The target is a DUF7683 domain-containing protein from the Rhizobium/Agrobacterium group.

Target sequence: MQKVERYIASFEKTGSRLLIKKVRIPGDDLEYLKTIFAVKDDDPCMYDYYDLTEDLAEKLIERYGFEFSFSEFDYALGAEAV

Starting nanobody, numbered sequentially along the chain: QVQLVESGGGLVQAGGTLKLSCAASGSLLSFIFMAWYRQAPGKQRELVASISSSGGAIYADSVKGRFTISKDNAENTLYLRMNSLKPEDTAVYYCKAALLRRGRRYDYWGQGTQVTVSS

Co-folded model of the target and the binder:
């Protein structure tokens, strides 16, 4: 498998919905992420984007200390090759 | 509604090259994710390559080094250049794009384009 970095991407809620910011998830934490996201059958390595709900965000805050403002942004888990 | 239309498929000999295109009816800048998937007869659909909104690409191990995903924001088109094609690359190739709207993910798929690689 290729080496990937995983991150939480922030997008504007309105307008062009442009990517505003990416916050890196430290380390290679795929197995943890599989325990909290519903992994798609055709994407076992989680290379697709996955929606972040407020419930999931609470788990990410506890594990990684991220900050979220769902009133201003939409969020998704993403991956990019290194 | 977003429409995705693939083109560029066809019959090619092993070792050959094809370039697939996926024309979008709207701006590519709105998508959080774009990708090419493929499905061979009797097989599960699989991700072939993806590109993030920032331009970072990921490839399935089976195509890494041979395929290149790219996008042209001015032409609103996603591409897949396929080099060194093998018979096992024979499949219907689908374009996928995703956006978030009001905290909800919406996925859009093209109808697919057939790629056939003869030995």
């Amino acid at each position: 498998m290729q080496k990937v970095e995983r991150y939480i991407a922030s997008f504007e809620k309105t307008g062009s919905r442009l990517l505003i910011k990416k916050v890196r998830i430290p380390g290679d934490d795929l197995e943890y992420l599989k325990t909290i996201f519903a992994v798609k059958d055709d994407d076992p390595c989680m290379y697709d984007y996955y929606d972040l709900t407020e419930d999931l965000a609470e788990k990410l805050i506890e594990r990684y200390g991220f900050e979220f403002s769902f009133s201003e942004f939409d969020y998704a888990l993403g991956a990019e090759a290194v | 509604q977003v429409q995705l239309v693939e083109s560029g498929g066809g019959l090619v000999q092993a070792g050959g090259t094809l370039k697939l295109s996926c024309a979008a009816s709207g701006s590519l800048l709105s998508f959080i994710f774009m990708a090419w998937y493929r499905q061979a007869p009797g097989k599960q659909r699989e991700l072939v390559a993806s590109i993030s909104s920032s331009g970072g690409a990921i490839y399935a191990d089976s195509v890494k080094g041979r395929f290149t995903i790219s996008k042209d924001n001015a032409e609103n088109t996603l591409y897949l250049r396929m080099n060194s094609l093998k018979p096992e690359d024979t499949a219907v190739y689908y374009c996928k794009a995703a956006l978030l709207r009001r905290g909800r993910r919406y996925d859009y798929w093209g109808q697919g384009t057939q790629v056939t690689v003869s030995s």

All structures and outcomes here are computed rather than measured, with each sequence change judged from its predicted interface.

## Variant 1

With Leu100 to Tyr and Arg105 to Met in CDR3, the binder is predicted to hold the target more tightly. Tyr100 keeps the leucine's packing against target Phe11 and Asp74 and adds a hydrogen bond to Asp74. Met105 gives up a salt bridge to target Asp48, but also removes a positive charge near target Lys40 and settles against Phe11. Either edit could be responsible, and both carry into the new parent, the best design so far.

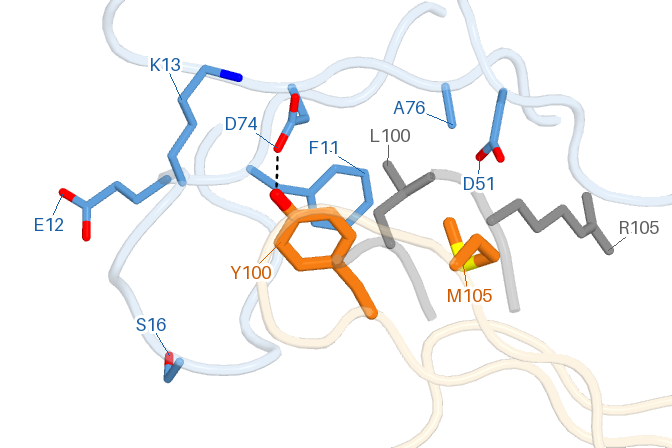
Leu100 to Tyr and Arg105 to Met near target Phe11, Asp51 and Asp74, with old side chains gray, new ones orange and target residues blue. These views use one predicted model apiece and draw its polar contacts as dashes; the text goes by what most predictions agree on, which may be fewer bonds.

## Variant 2

Ile32 to Val in CDR1 and Ile58 to Phe in CDR2 give a large predicted loss relative to the parent. The model cannot place this variant reliably. In the parent, Ile32 rests on target Phe11 and Tyr49, while Ile58 fits against target Val4, Tyr47 and Ala79 through Ala81. Shrinking one and enlarging the other may spoil either fit.

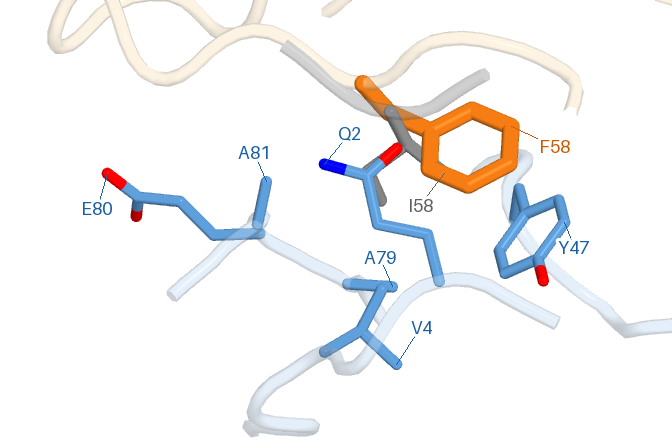
Ile58 to Phe, with target Val4, Tyr47 and Ala79 through Ala81.

## Variant 3

Ser30 to Glu and Phe33 to Arg, both in CDR1, seem to help in the model. Arg33 still lies against target Asp48 and Tyr49, and adds what a phenyl ring cannot offer: hydrogen bonds to the backbone of target Tyr47 and Ala79, and a salt bridge to Glu80. Glu30 only grazes target Leu18, so the arginine is the likelier source of the gain. Both edits are kept.

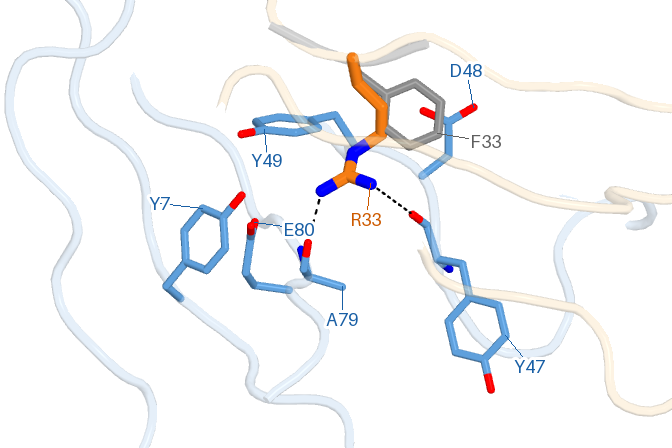
Phe33 to Arg among target Tyr47, Asp48, Tyr49, Ala79 and Glu80.

## Variant 4

For Ile32 to Tyr with Tyr59 to His in CDR2, predicted affinity decreases. Tyr32 finds no stable contact to replace the isoleucine's packing on target Phe11 and Tyr49, and binder Ser52 and Ser54 lose their hydrogen bonds to target Glu80. His59 keeps the backbone hydrogen bond to target Gln2, which makes position 32 the more obvious suspect. The parent stands.

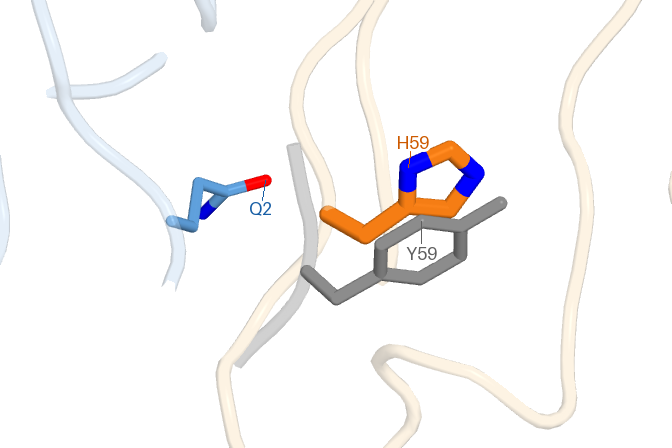
Tyr59 to His beside target Gln2.

## Variant 5

The model suggests that Tyr59 to Ile with Gly103 to Ala in CDR3 hinders recognition of the target. Ile59 preserves the backbone bond to target Gln2, and Ala103 merely brushes target Lys13 and Asp74. Binder Ile58 does lose touch with target Val4, perhaps because its neighbor has changed, but the contacts explain little else. Neither edit is kept.

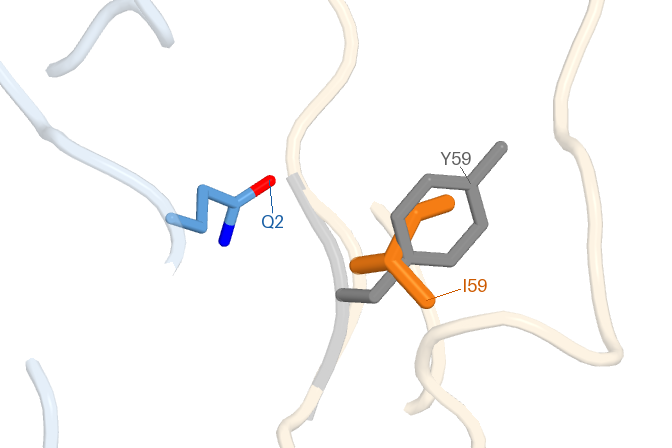
Tyr59 to Ile beside target Gln2.

## Variant 6

The binder bearing Arg33 to Phe and, in CDR2, Ala57 to Thr is predicted to engage the target far less tightly than the parent does. Phe33 retains the packing on target Asp48 and Tyr49 but forfeits the arginine's backbone hydrogen bonds and its salt bridge to Glu80. Thr57, like the alanine, hardly meets the target. The lost polar contacts are the probable cause, and the parent is unchanged.

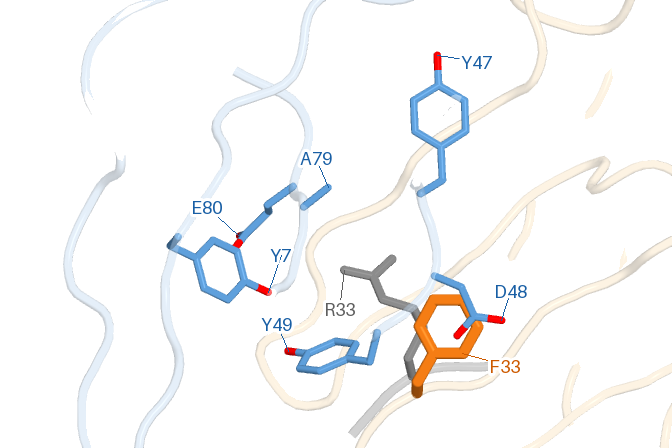
Arg33 to Phe, with target Tyr47, Asp48, Tyr49, Ala79 and Glu80.

## Variant 7

With Lys96 to Asp and Gly103 to Ala in CDR3, the binder is expected to bind much more loosely. No dependable complex emerges, and the edits are dropped. The parent's Lys96 forms a salt bridge with target Asp48, despite sitting near target Lys40. An aspartate would turn that pairing into a likely repulsion, though Ala103 may share the blame.

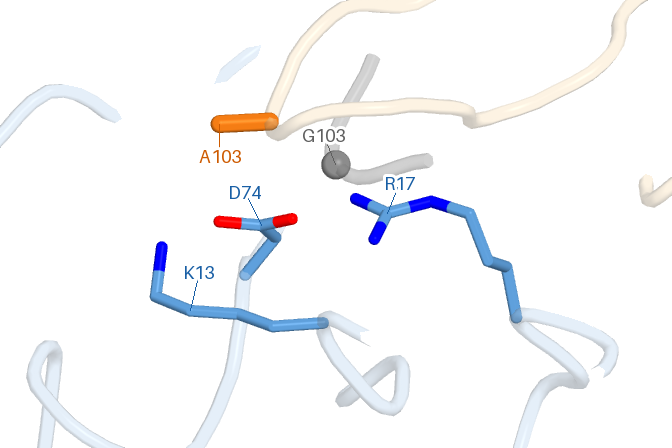
Gly103 to Ala near target Lys13, Arg17 and Asp74.

## Variant 8

Ile32 to Val with Ser50 to Gly in CDR2 produces a steep predicted loss against the parent. The binding pose is uncertain. Valine has less reach toward target Phe11 and Tyr49, and glycine lacks the hydroxyl with which Ser50 bonds to the backbone of target Tyr47. Either small deletion could matter, and neither is retained.

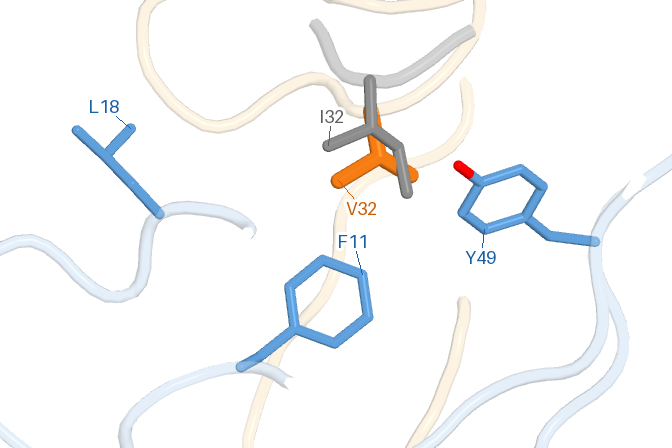
Ile32 to Val near target Phe11, Leu18 and Tyr49.

## Variant 9

Ile32 to Gln and Lys96 to Arg appear to hurt modelled binding badly. Without a trustworthy pose, only the parent offers clues. Glutamine would put a polar amide against the rings of target Phe11 and Tyr49. Arginine keeps the charge that pairs with target Asp48, but its bulkier tip may fit poorly. The parent stays.

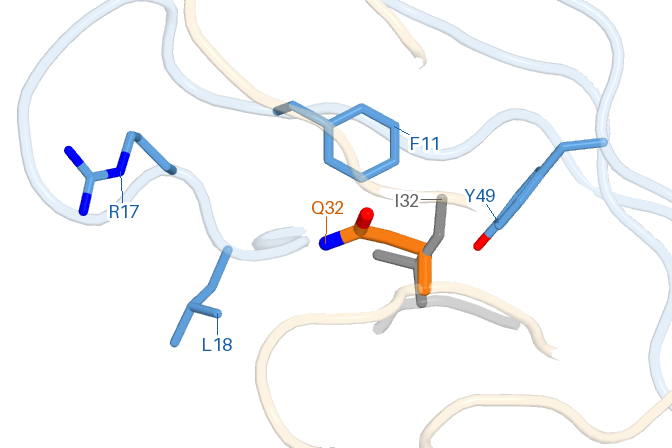
Ile32 to Gln near target Phe11, Arg17, Leu18 and Tyr49.

## Variant 10

For Tyr59 to Asp with Lys96 to Phe, predicted affinity falls sharply. The model settles on no convincing arrangement. Phenylalanine cannot replace the lysine's salt bridge to target Asp48. Position 59 bonds to target Gln2 through its backbone, so any cost of the aspartate may be indirect. Both edits are discarded.

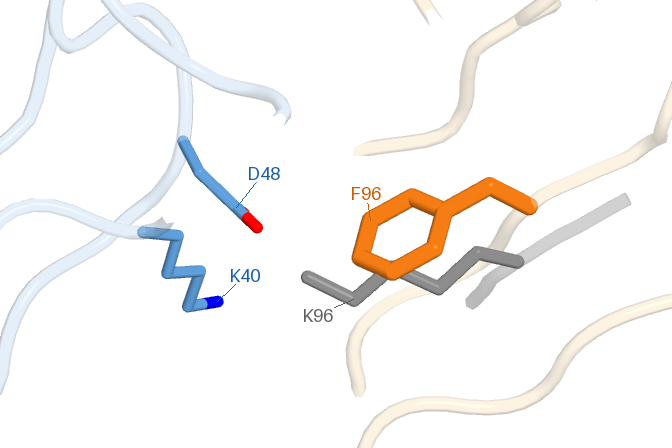
Lys96 to Phe, with target Lys40 and Asp48.

## Variant 11

The model suggests that Ile32 to Phe with Ile58 to His severely hinders recognition. It offers no reliable pose. Each edit swaps a branched aliphatic side chain for a flat ring, one against target Phe11 and Tyr49, the other against target Val4 and Tyr47. Shape may therefore matter as well as hydrophobicity. The parent keeps both isoleucines.

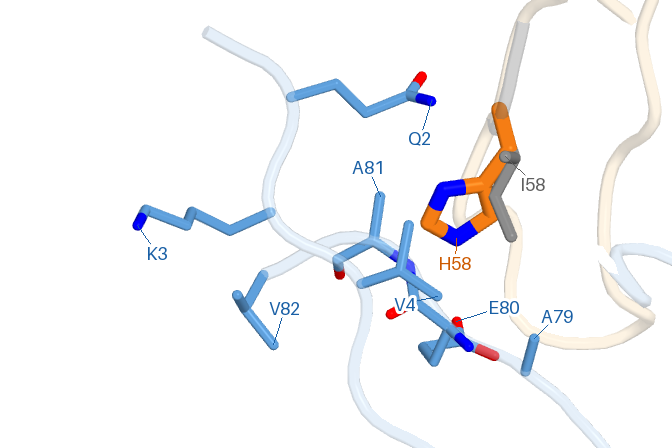
Ile58 to His, laid onto the parent's pose, near target Gln2, Val4 and Ala79 through Val82.

## Variant 12

The binder bearing Gly56 to Thr in CDR2 and Gly103 to Asn is expected to engage less tightly than the parent. Both glycines are marginal to the interface, whereas Thr56 packs against target Glu80 and Ala81, and Asn103 against target Lys13. These added contacts do not explain the loss. The loop may prefer glycine's flexibility at 103, but that is conjecture. Neither edit carries forward.

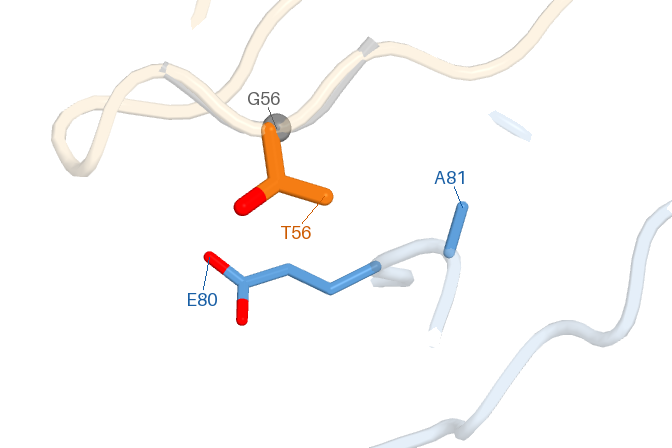
Gly56 to Thr beside target Glu80 and Ala81.

## Variant 13

With Ser52 to Asn and Gly56 to Lys in CDR2, the binder is predicted to bind more tightly. Asn52 maintains the serine's hydrogen bond to target Glu80. Lys56 makes only glancing contact with Glu80 and Ala81, though its charge may suit the nearby acid. Elsewhere, binder Arg33 gains a salt bridge to target Asp48 and loses its bond to Ala79, among other shifts. The source of the gain is unclear, and this variant becomes the parent.

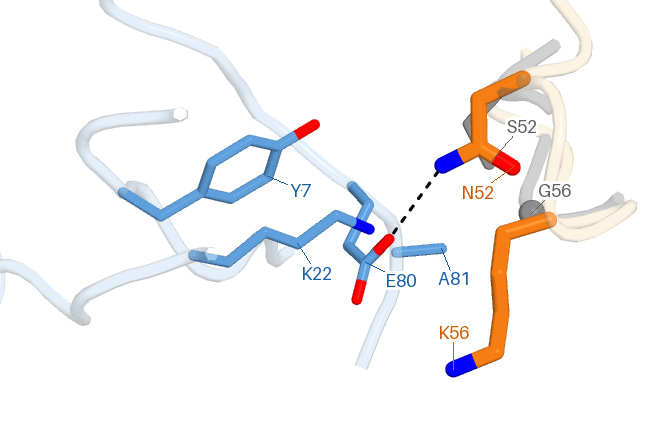
Ser52 to Asn and Gly56 to Lys, with target Tyr7, Lys22, Glu80 and Ala81.

## Variant 14

Ile58 to Phe with Tyr100 to Gln results in a large predicted loss relative to the parent. Phe58 still meets target Val4 and Tyr47, but trades Glu80 for Gln2 and Ala81. Gln100 keeps the hydrogen bond to target Asp74 and contact with Phe11, yet loses the ring's packing on Arg17 and Asp74. Binder Met105 also leaves Phe11. Altered packing at either site could be responsible, and the variant is set aside.

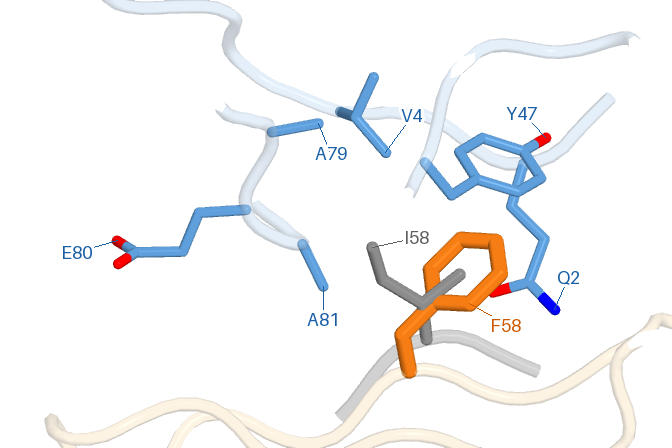
Ile58 to Phe among target Gln2, Val4, Tyr47, Glu80 and Ala81.

## Variant 15

Arg33 to Phe and Tyr100 to Leu, both returns to starting residues, seem to hurt predicted binding. Phe33 lies along target Tyr47 through Tyr49 but cannot form the salt bridge to Asp48. Leu100 stays on target Phe11 and Asp74 while losing the hydrogen bond to Asp74 and the contact with Arg17. Both sites appear to reward polar bonding on top of packing, and the parent remains.

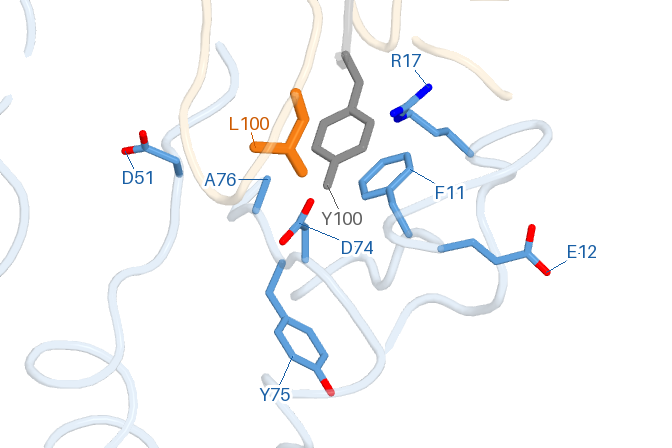
Tyr100 to Leu near target Phe11, Arg17, Asp51 and Asp74.

## Variant 16

For Glu30 to Asn with Ile58 to Glu, computed affinity drops steeply. The variant cannot be positioned with confidence and is dropped. Glu30 bonds to target Arg17 through its backbone, which asparagine could also do. Glu58 looks more damaging, since it would bring a negative charge against target Val4 and Tyr47, right beside Glu80.

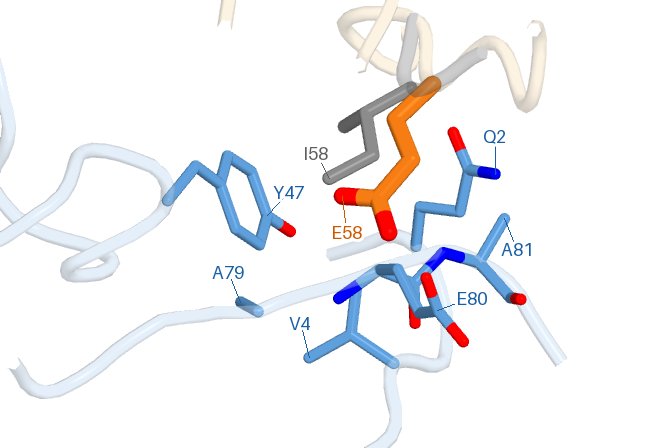
Ile58 to Glu, laid onto the parent's pose, with target Val4, Tyr47 and Glu80.

## Variant 17

The model suggests that Asn52 to Ser with Ser54 to Asp in CDR2 enhances recognition. Where Ser54 only skims target Lys22, Asp54 forms a salt bridge with it and packs against Leu19, at the price of lying near Glu80. Ser52 gives up the hydrogen bond to Glu80. Binder Arg33 loses its salt bridge to target Asp48 but bonds to Tyr7 and the Ala79 backbone. The pairing with Lys22 plausibly drives the gain, and both edits enter the parent.

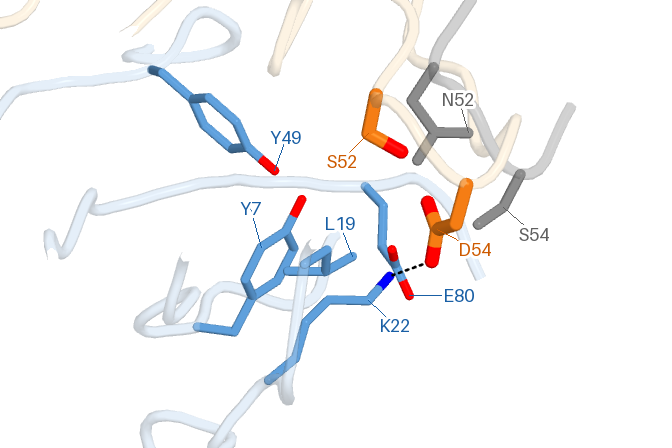
Ser54 to Asp and Asn52 to Ser, with target Tyr7, Leu19, Lys22, Tyr49 and Glu80.

## Variant 18

The binder bearing Ile32 to Val and Arg33 to Phe is predicted to engage far less tightly than the parent. Val32 reaches target Phe11 but no longer Tyr49. Phe33 packs in the same area as the arginine without its hydrogen bonds to target Tyr7 and the backbone of Tyr47 and Ala79. A new salt bridge from binder Lys56 to target Glu80 apparently cannot compensate, so the parent holds.

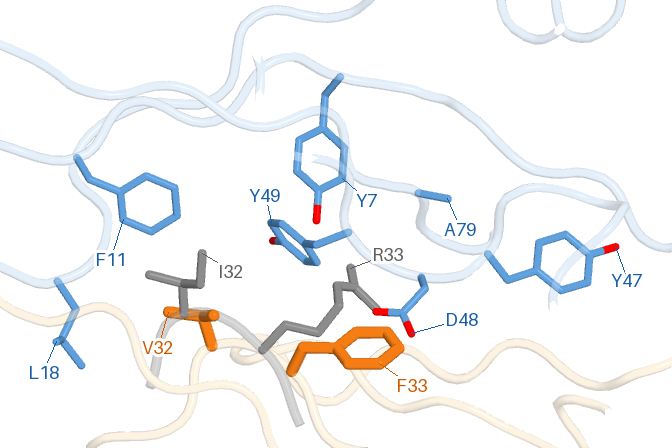
Arg33 to Phe and Ile32 to Val, with target Tyr7, Phe11, Tyr47, Tyr49 and Ala79.

## Variant 19

With Ile32 to Val and, in CDR3, Leu99 to Glu, the binder is expected to bind much more loosely. Val32 touches both target Phe11 and Tyr49 here, and neither residue at 99 makes lasting contact, so the edited sites explain little. Binder Arg33 loses its bond to the target Tyr47 backbone, and binder Tyr100 its backbone bond to target Arg17, hinting at shifted loops. Neither edit is kept.

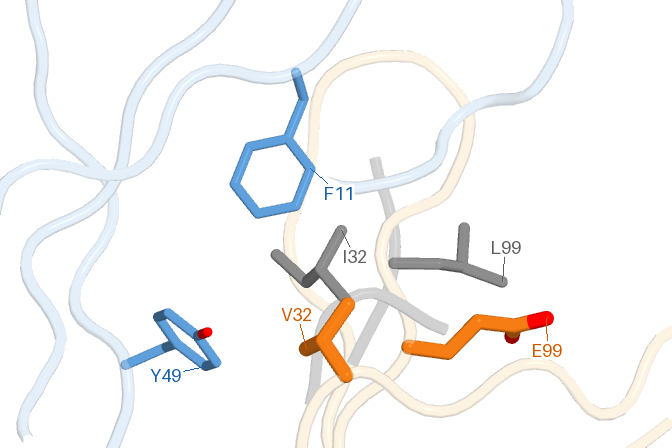
Ile32 to Val and Leu99 to Glu, with target Phe11 and Tyr49.

## What the predictions favor

Variant 17 is the best design overall, with a confidently modelled interface and far better predicted binding than the start. It carries Ser30 to Glu, Phe33 to Arg, Ser54 to Asp, Gly56 to Lys, Leu100 to Tyr and Arg105 to Met.

Final sequence: QVQLVESGGGLVQAGGTLKLSCAASGSLLEFIRMAWYRQAPGKQRELVASISSDGKAIYADSVKGRFTISKDNAENTLYLRMNSLKPEDTAVYYCKAALYRRGRMYDYWGQGTQVTVSS

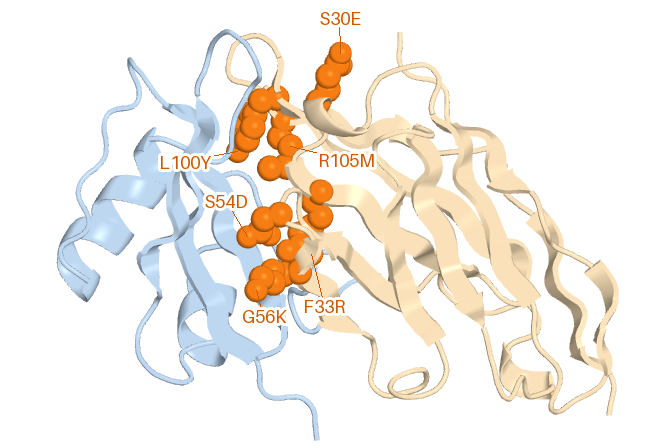
The final complex, with the target pale blue, the binder pale orange and side chains that differ from the start as orange spheres.

Because edits come in pairs, each positional preference is an inference. The predictions favor isoleucine at binder position 32, against target Phe11 and Tyr49, and at 58, against target Val4, Tyr47, Ala79 and Glu80. Every variant replacing either fares worse, even with valine at 32.

They also favor side chains that both pack and hydrogen-bond. Arg33 lies on target Asp48 and Tyr49 while bonding to Tyr7 and the target backbone. Tyr100 covers target Phe11 and Asp74 and, in the final model, bonds to Asp51 and the Tyr75 backbone, with binder Met105 packing on target Tyr49 and Asp51.

Charges are best matched locally: binder Lys96 with target Asp48, Asp54 with target Lys22, and Asp107 with target Lys40. The framework contributes too, through binder Tyr37, Arg45 and Leu47 against the target's acidic Asp42 and Asp48, though these positions are untested.

The models argue against resizing or adding polarity to either isoleucine, putting phenylalanine at 33, and replacing Lys96 or Tyr100. On weaker evidence, they also favor leaving Tyr59 and Gly103 alone.